An arginine on a loop of the flagellar assembly factor FliW stands out at this site, a charged side chain at the rim of a largely hydrophobic surface. FliW is the target, and the binder is a 65-residue miniprotein. All structures and binding effects described here are computed predictions, and nothing has been measured.

Target sequence: MTRLGEREISTDAILHFPRGLVGLEDKRVFTLLPVREGDSPFLLLQCVTDPGLGLLVADPYSFLDDYDVKIENPDRKALKVGNIRQLAILVTVTIPQDKPEDTTLNLQGPIVINTETKIGLQIPQTEAGYPTHFRPIGS

Starting binder sequence: SVFYFPLEVRIVPDRDENGNPIERLFIREIPFEDLTPEEQERYLNDRRYFEILADLLDGRGGRRR

In silico complex, binder last:
């Protein structure tokens, strides 16, 4: 293995998803990686145990001011929340083939990560009426 | 939605400064030439569309709602 081809990812960058993600309930260990150089609202949520499995995710607050994620007591306990400042929110991104201008964010299914405990959950927001296909471009 | 980034992942057991067991994660990007043709196509398509998206968002001057 060459030094140029390999880099260490910090252990505090490893995330544990005890319930997996919707549709990926058996994938429970992930890390966040940059997708491009420089400052970007986009990251890759990479399954550590399945190198072929990564999800494009984004910081929804780069696109929205008023995104309020409800986290009920069972989920707050599962995340081991001590302080709400511990939580980060990400949403999955879908780039349609041949139509990147039609990219959507799934605001109904935020991924909530406790940055202190490294526990993540995907928490559906079924009551709030957030779209599953929010379009950040062209509106 | 799955986004293909050609990676190898190696997990190495270790210990922290207090002697507690930990795992160290090492990642290597697989060179394009070492990918199968199917993997090459997937990588190029996903990367092409992502870079177009990123450029569109940059060209909008970072506007947000």
């Amino acid at each position: 293995m060459t030094r140029l081809g390999e880099r260490e990812i910090s252990t505090d960058a490893i995330l544990h998803f005890p319930r997996g993600l919707v549709g990926l309930e058996d994938k429970r260990v992930f890390t966040l990686l940059p997708v491009r150089e420089g400052d970007s609202p986009f990251l890759l949520l990479q399954c550590v145990t399945d190198p072929g499995l990564g999800l494009l995710v984004a910081d929804p607050y780069s696109f929205l001011d008023d995104y309020d994620v409800k986290i009920e007591n069972p989920d707050r306990k599962a995340l081991k929340v001590g302080n709400i400042r511990q939580l980060a929110i990400l949403v999955t991104v879908t780039i349609p083939q041949d139509k990147p201008e039609d990219t959507t964010l799934n605001l109904q299914g935020p991924i909530v990560i406790n940055t202190e405990t490294k526990i993540g959950l995907q928490i559906p927001q079924t009551e709030a009426g957030y779209p599953t296909h929010f379009r950040p471009i062209g509106s | 939605s799955v986004f293909y980034f050609p990676l190898e992942v190696r997990i190495v057991p270790d210990r922290d400064e207090n002697g507690n067991p930990i795992e160290r994660l090492f990642i290597r990007e697989i060179p394009f030439e070492d990918l199968t043709p199917e993997e090459q196509e997937r990588y190029l398509n996903d990367r092409r569309y992502f870079e177009i998206l990123a450029d569109l968002l940059d060209g909008r001057g970072g506007r947000r709602r």

That arginine, Arg36, forms salt bridges with Glu51 and Asp58 of the binder's helix, which also lies against target Phe42 and Ile95. The binder's second strand pairs with the backbone of target Arg7 and Ile9, while its N-terminal loop covers target Leu44. Each design is made from the template, meaning the best sequence so far, and compared with it. Substitutions are always in the binder.

The first design combines I11F and F50V and is expected to be a weaker binder. Position 11, on the first strand, has no steady target contact either way. In the helix, Phe50 touches target Val35, Arg36, Phe42, Leu56 and Ile95, whereas valine reaches only Val35 and Leu56. An underfilled pocket is the likely cause, though the substitutions are not tested separately.

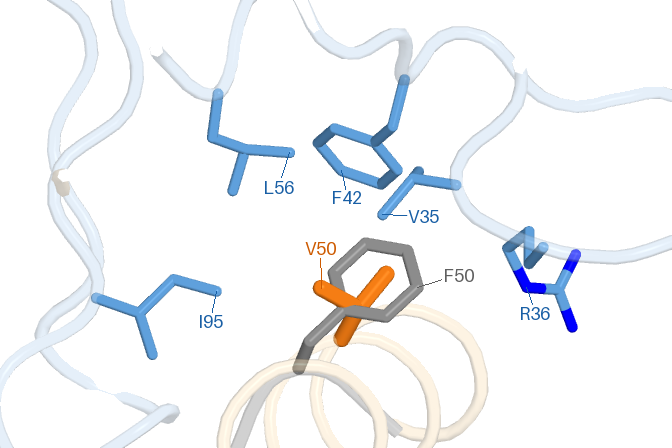
F50V beside target Val35, Arg36, Phe42, Leu56 and Ile95, with the old side chain gray, the new one orange and target residues blue. Only one of the repeated predictions is pictured each time, with dashes for its possible hydrogen bonds; the discussion ignores those that don't recur across predictions.

E29I, on the second strand, is predicted to weaken binding greatly. Glu29 only grazes target Gly5, yet with isoleucine the binder cannot be placed with confidence. So slight a contact does not explain the loss.

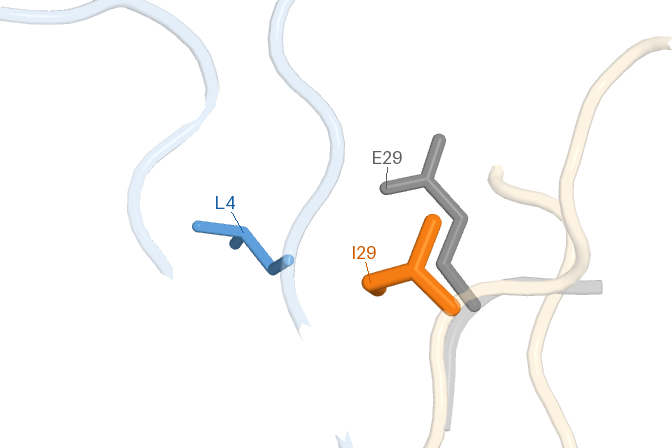
E29I, with target Leu4.

For E41Q, the predicted effect is neutral. Neither side chain at this helix position engages the target steadily, and the starting sequence remains the template.

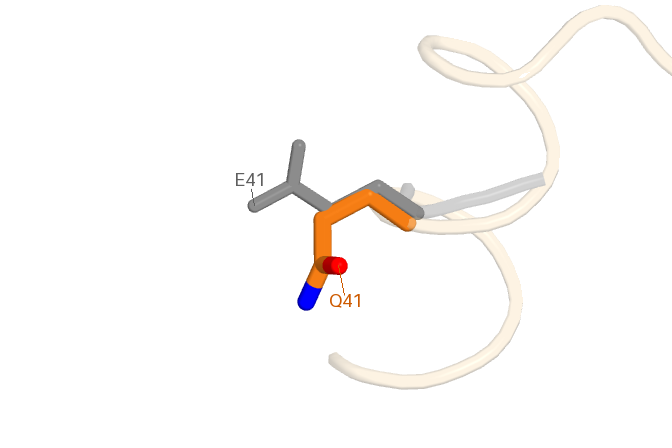
E41Q, with no target residue near enough to draw.

L25T is predicted to strengthen binding, and this design becomes the template. Leu25, on the second strand, makes a backbone hydrogen bond with target Ile9 and rests against Ile14 and Val48. Threonine keeps the bond and the Ile14 contact, trading Val48 for packing against Ile9. Beta-branched residues favor an extended backbone, so threonine may steady the strand pairing.

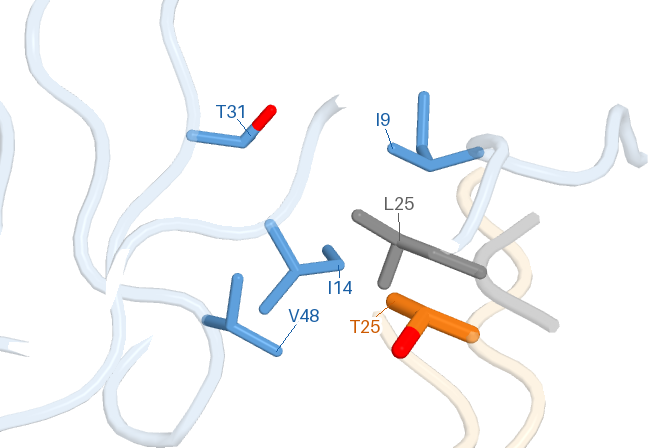
L25T among target Ile9, Ile14, Thr31 and Val48.

With R47I, the design is expected to be a much weaker binder. Arg47 reaches from the helix to hydrogen-bond with the backbone of target Val35, which isoleucine merely brushes. Contacts shift elsewhere too, and binder Ser1 loses its backbone bond to target Leu56. The missing arginine bond need not be the cause, since a beta-branched residue may sit poorly in this helix and disturb the pose.

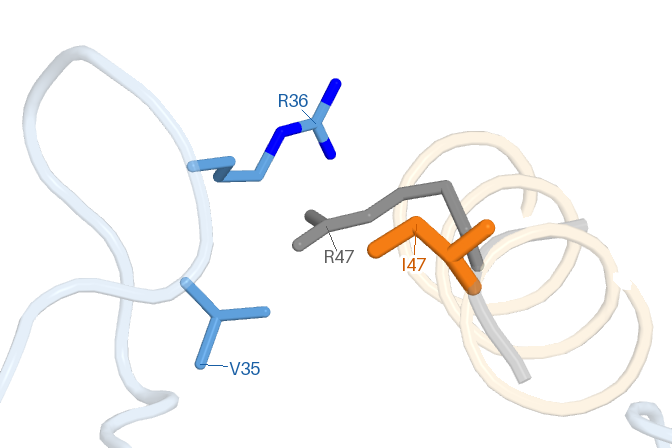
R47I near target Val35 and Arg36.

R64T leaves predicted binding about the same and is not kept. Arg64, in the binder's C-terminal tail, lies against target Ser62, while threonine finds no lasting partner. That contact appears dispensable.

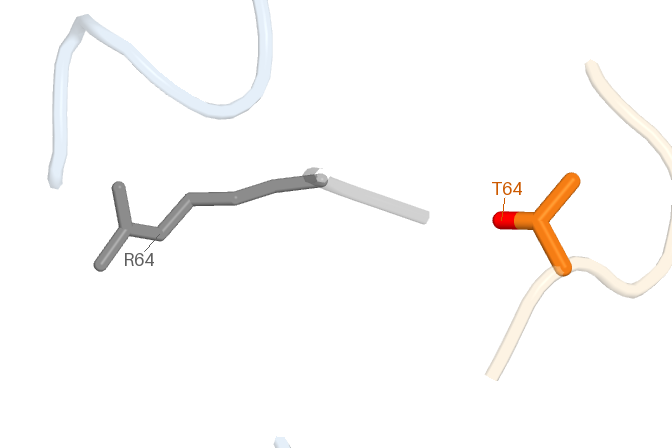
R64T, with the old binder superimposed on the new pose and no target residue close enough to show.

The predicted effect of F50W is strongly negative. Tryptophan retains target Val35, Arg36 and Phe42 but loses Leu56 and Ile95, and binder Phe3 comes away from target Val35. The larger ring probably cannot seat as phenylalanine does. Together with the valine design, this suggests a pocket with a narrow size preference.

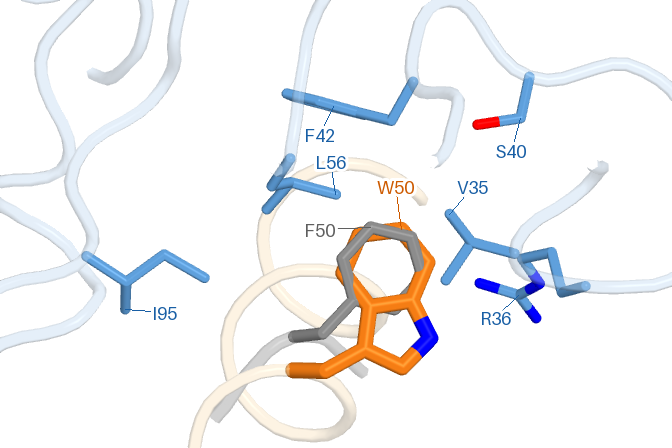
F50W with target Val35, Arg36, Ser40, Phe42, Leu56 and Ile95.

Together, I27V and L57Q are predicted to weaken binding severely. In the template, strand residue Ile27 packs against target Arg7 and Ile9, and helix residue Leu57 against target Phe42 and Phe63. The variant yields no reliable pose to compare. Shortening one hydrophobic side chain and making another polar could both be costly, but their shares cannot be separated.

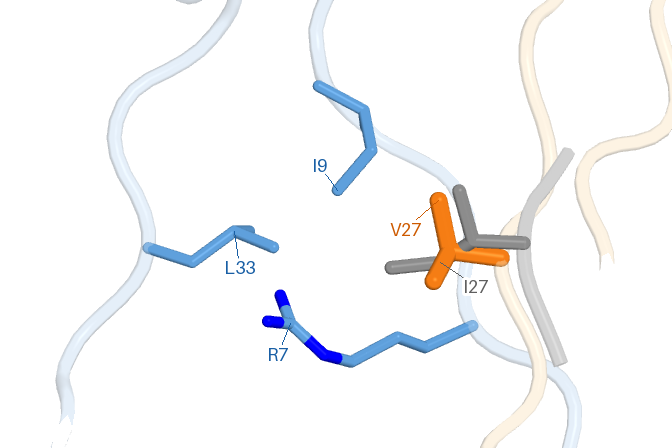
I27V beside target Arg7, Ile9 and Leu33.

The Y49D design is expected to be a stronger binder, and the substitution joins L25T in the template. Tyr49, in the helix, lies against target Gln97 and Asp98 and hydrogen-bonds to the latter. Aspartate gives up the packing and bonds to the backbone of Asp98. A short polar group may suit this loop well enough to outweigh the repulsion between the neighboring carboxylates.

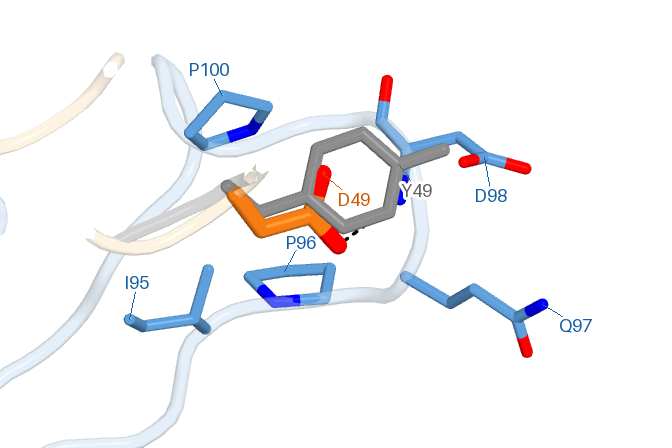
Y49D with target Ile95, Pro96, Gln97, Asp98 and Pro100.

For F5M with E23N, the predicted effect is positive, and both are carried forward. Methionine in the N-terminal loop meets target Leu44 just as phenylalanine does, and position 23 on the second strand only skims target Thr11 before and after. A more flexible side chain or the removal of a charge might help, but the contacts reveal neither the reason nor which substitution matters.

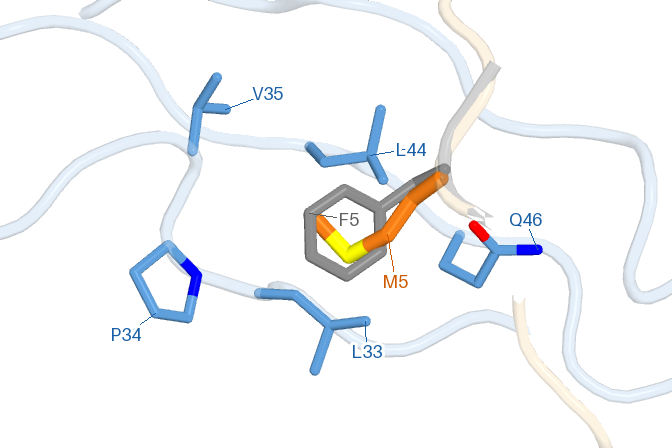
F5M among target Leu33, Pro34, Val35, Leu44 and Gln46.

T25V makes no appreciable difference to predicted binding, so threonine stays. Valine preserves the backbone bond and packing with target Ile9 and adds Ile14 and Val48. Since the two side chains have nearly the same shape, branching probably matters more here than the hydroxyl.

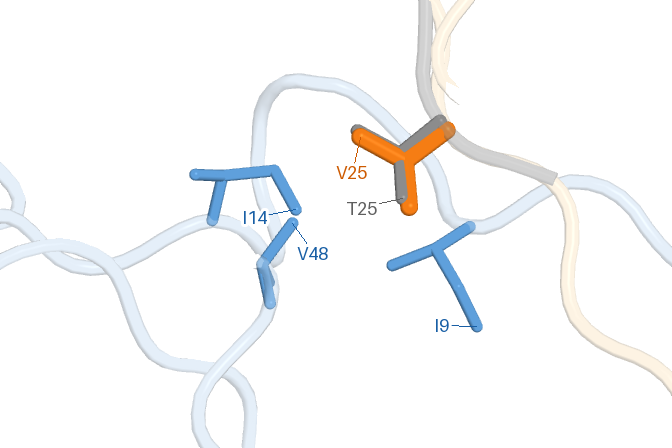
T25V beside target Ile9, Ile14 and Val48.

L53K is predicted to weaken binding sharply. The binder's Leu53 sits on the helix among target Phe42, Ile95, Thr103 and Ile137. Lysine keeps only Thr103 of these and picks up Pro100. Its charged tip presumably avoids burial, leaving the hydrophobic patch poorly covered.

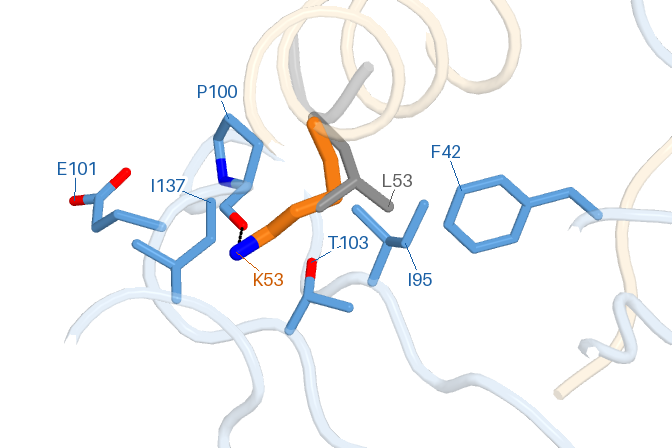
L53K with target Phe42, Ile95, Pro100, Glu101, Thr103 and Ile137.

A design carrying V9I and R47M is expected to bind about as well as the template, which is retained. Ile9 on the binder's first strand touches target Val48 and Pro51, as valine does. Met47 loses the hydrogen bond to target Val35, just as Ile47 does. Unless V9I compensates, that bond is expendable, and methionine's greater ease in a helix may explain the contrast with R47I.

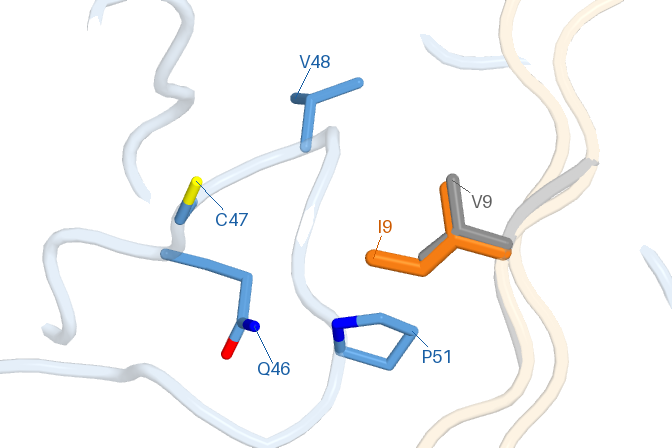
V9I near target Gln46, Cys47, Val48 and Pro51.

Pairing T25I with I27M has a neutral predicted effect, and neither is adopted. Both positions keep their backbone bonds. Ile25 adds contact with target Ile14 and Val48, while Met27 exchanges packing against target Arg7 for Thr31 and holds on to Ile9 and Leu33. The result fits a preference for beta-branching at position 25, with no evident reward for extra hydrophobic bulk.

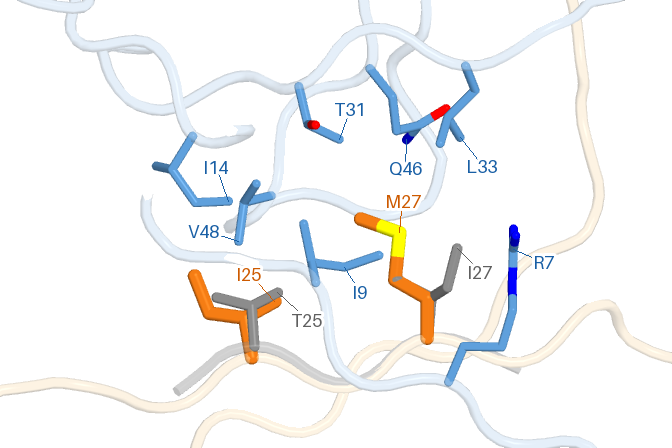
I27M and T25I with target Arg7, Ile9, Ile14, Thr31, Leu33, Gln46 and Val48.

L7A with V9W gives what is expected to be a far weaker binder. On the first strand, Ala7 still touches target Gln46 and gains a backbone bond to Pro51, while Trp9 keeps target Val48 but leaves Pro51 for Ile14. Next door, binder Arg10 loses target Met1 and Arg3, and binder Ile11 loses Val48. Redistributing the bulk seems to displace the strand, though either substitution could be responsible.

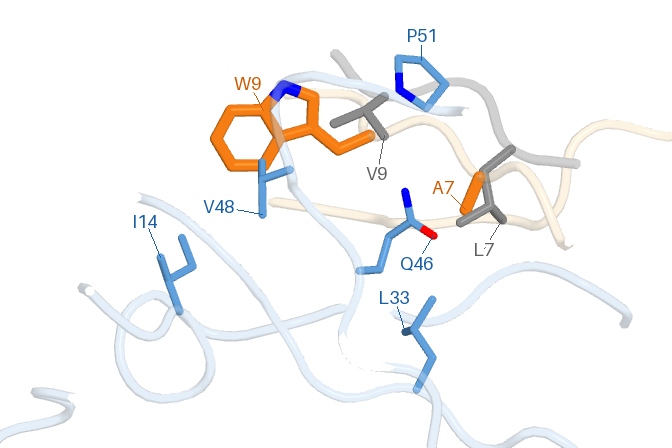
L7A and V9W with target Ile14, Leu33, Gln46, Val48 and Pro51.

When F3I accompanies R24I, the predicted effect is strongly negative. In the N-terminal loop, Ile3 keeps the backbone bond to target Gly54 and the packing with Leu44 and Leu56, but no longer reaches Val35. On the second strand, Ile24 lies against target Glu8 where arginine forms a salt bridge. The lost ring and the lost charge pair are both plausible causes.

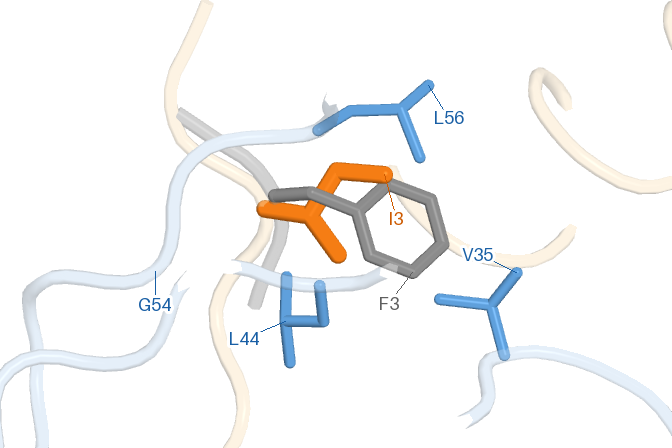
F3I beside target Val35, Leu44, Gly54 and Leu56.

The best design overall carries F5M, E23N, L25T and Y49D. It is expected to be a much stronger binder than the starting sequence, and its interface is modelled with confidence.

Final binder sequence: SVFYMPLEVRIVPDRDENGNPINRTFIREIPFEDLTPEEQERYLNDRRDFEILADLLDGRGGRRR

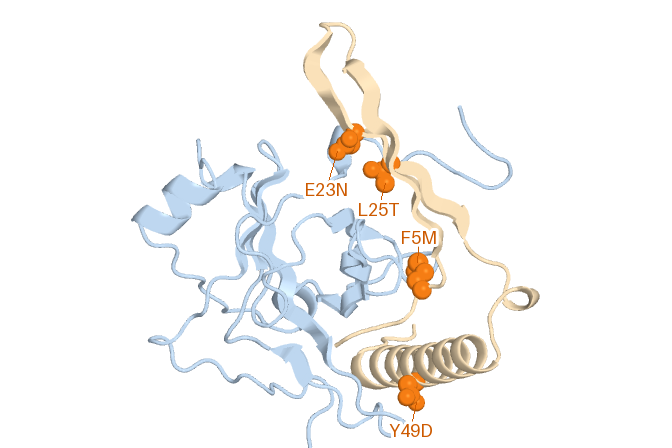
The whole final complex, with the target pale blue, the binder pale orange and side chains that differ from the start as orange spheres.

The predictions favor a binder whose helix presents closely fitted hydrophobic side chains around target Phe42 and Ile95. That means phenylalanine at position 50, leucine at 53 and probably leucine at 57, with aspartate preferred to tyrosine at 49 beside the target's Asp98 loop. They also favor a strand paired with target Arg7 and Ile9, carrying a beta-branched residue at 25 and isoleucine or possibly methionine at 27. On the less certain evidence of paired substitutions, the binder does well with Phe3, Leu7, a modest aliphatic residue at 9, Met5 together with Asn23, and Arg24 opposite target Glu8.

The predictions argue against resizing binder position 50, putting a charge at 53, introducing isoleucine at 29 or 47, or moving bulk from position 7 to position 9. Positions 41 and 64 appear to carry little of the interface and tolerate the polar substitutions tried.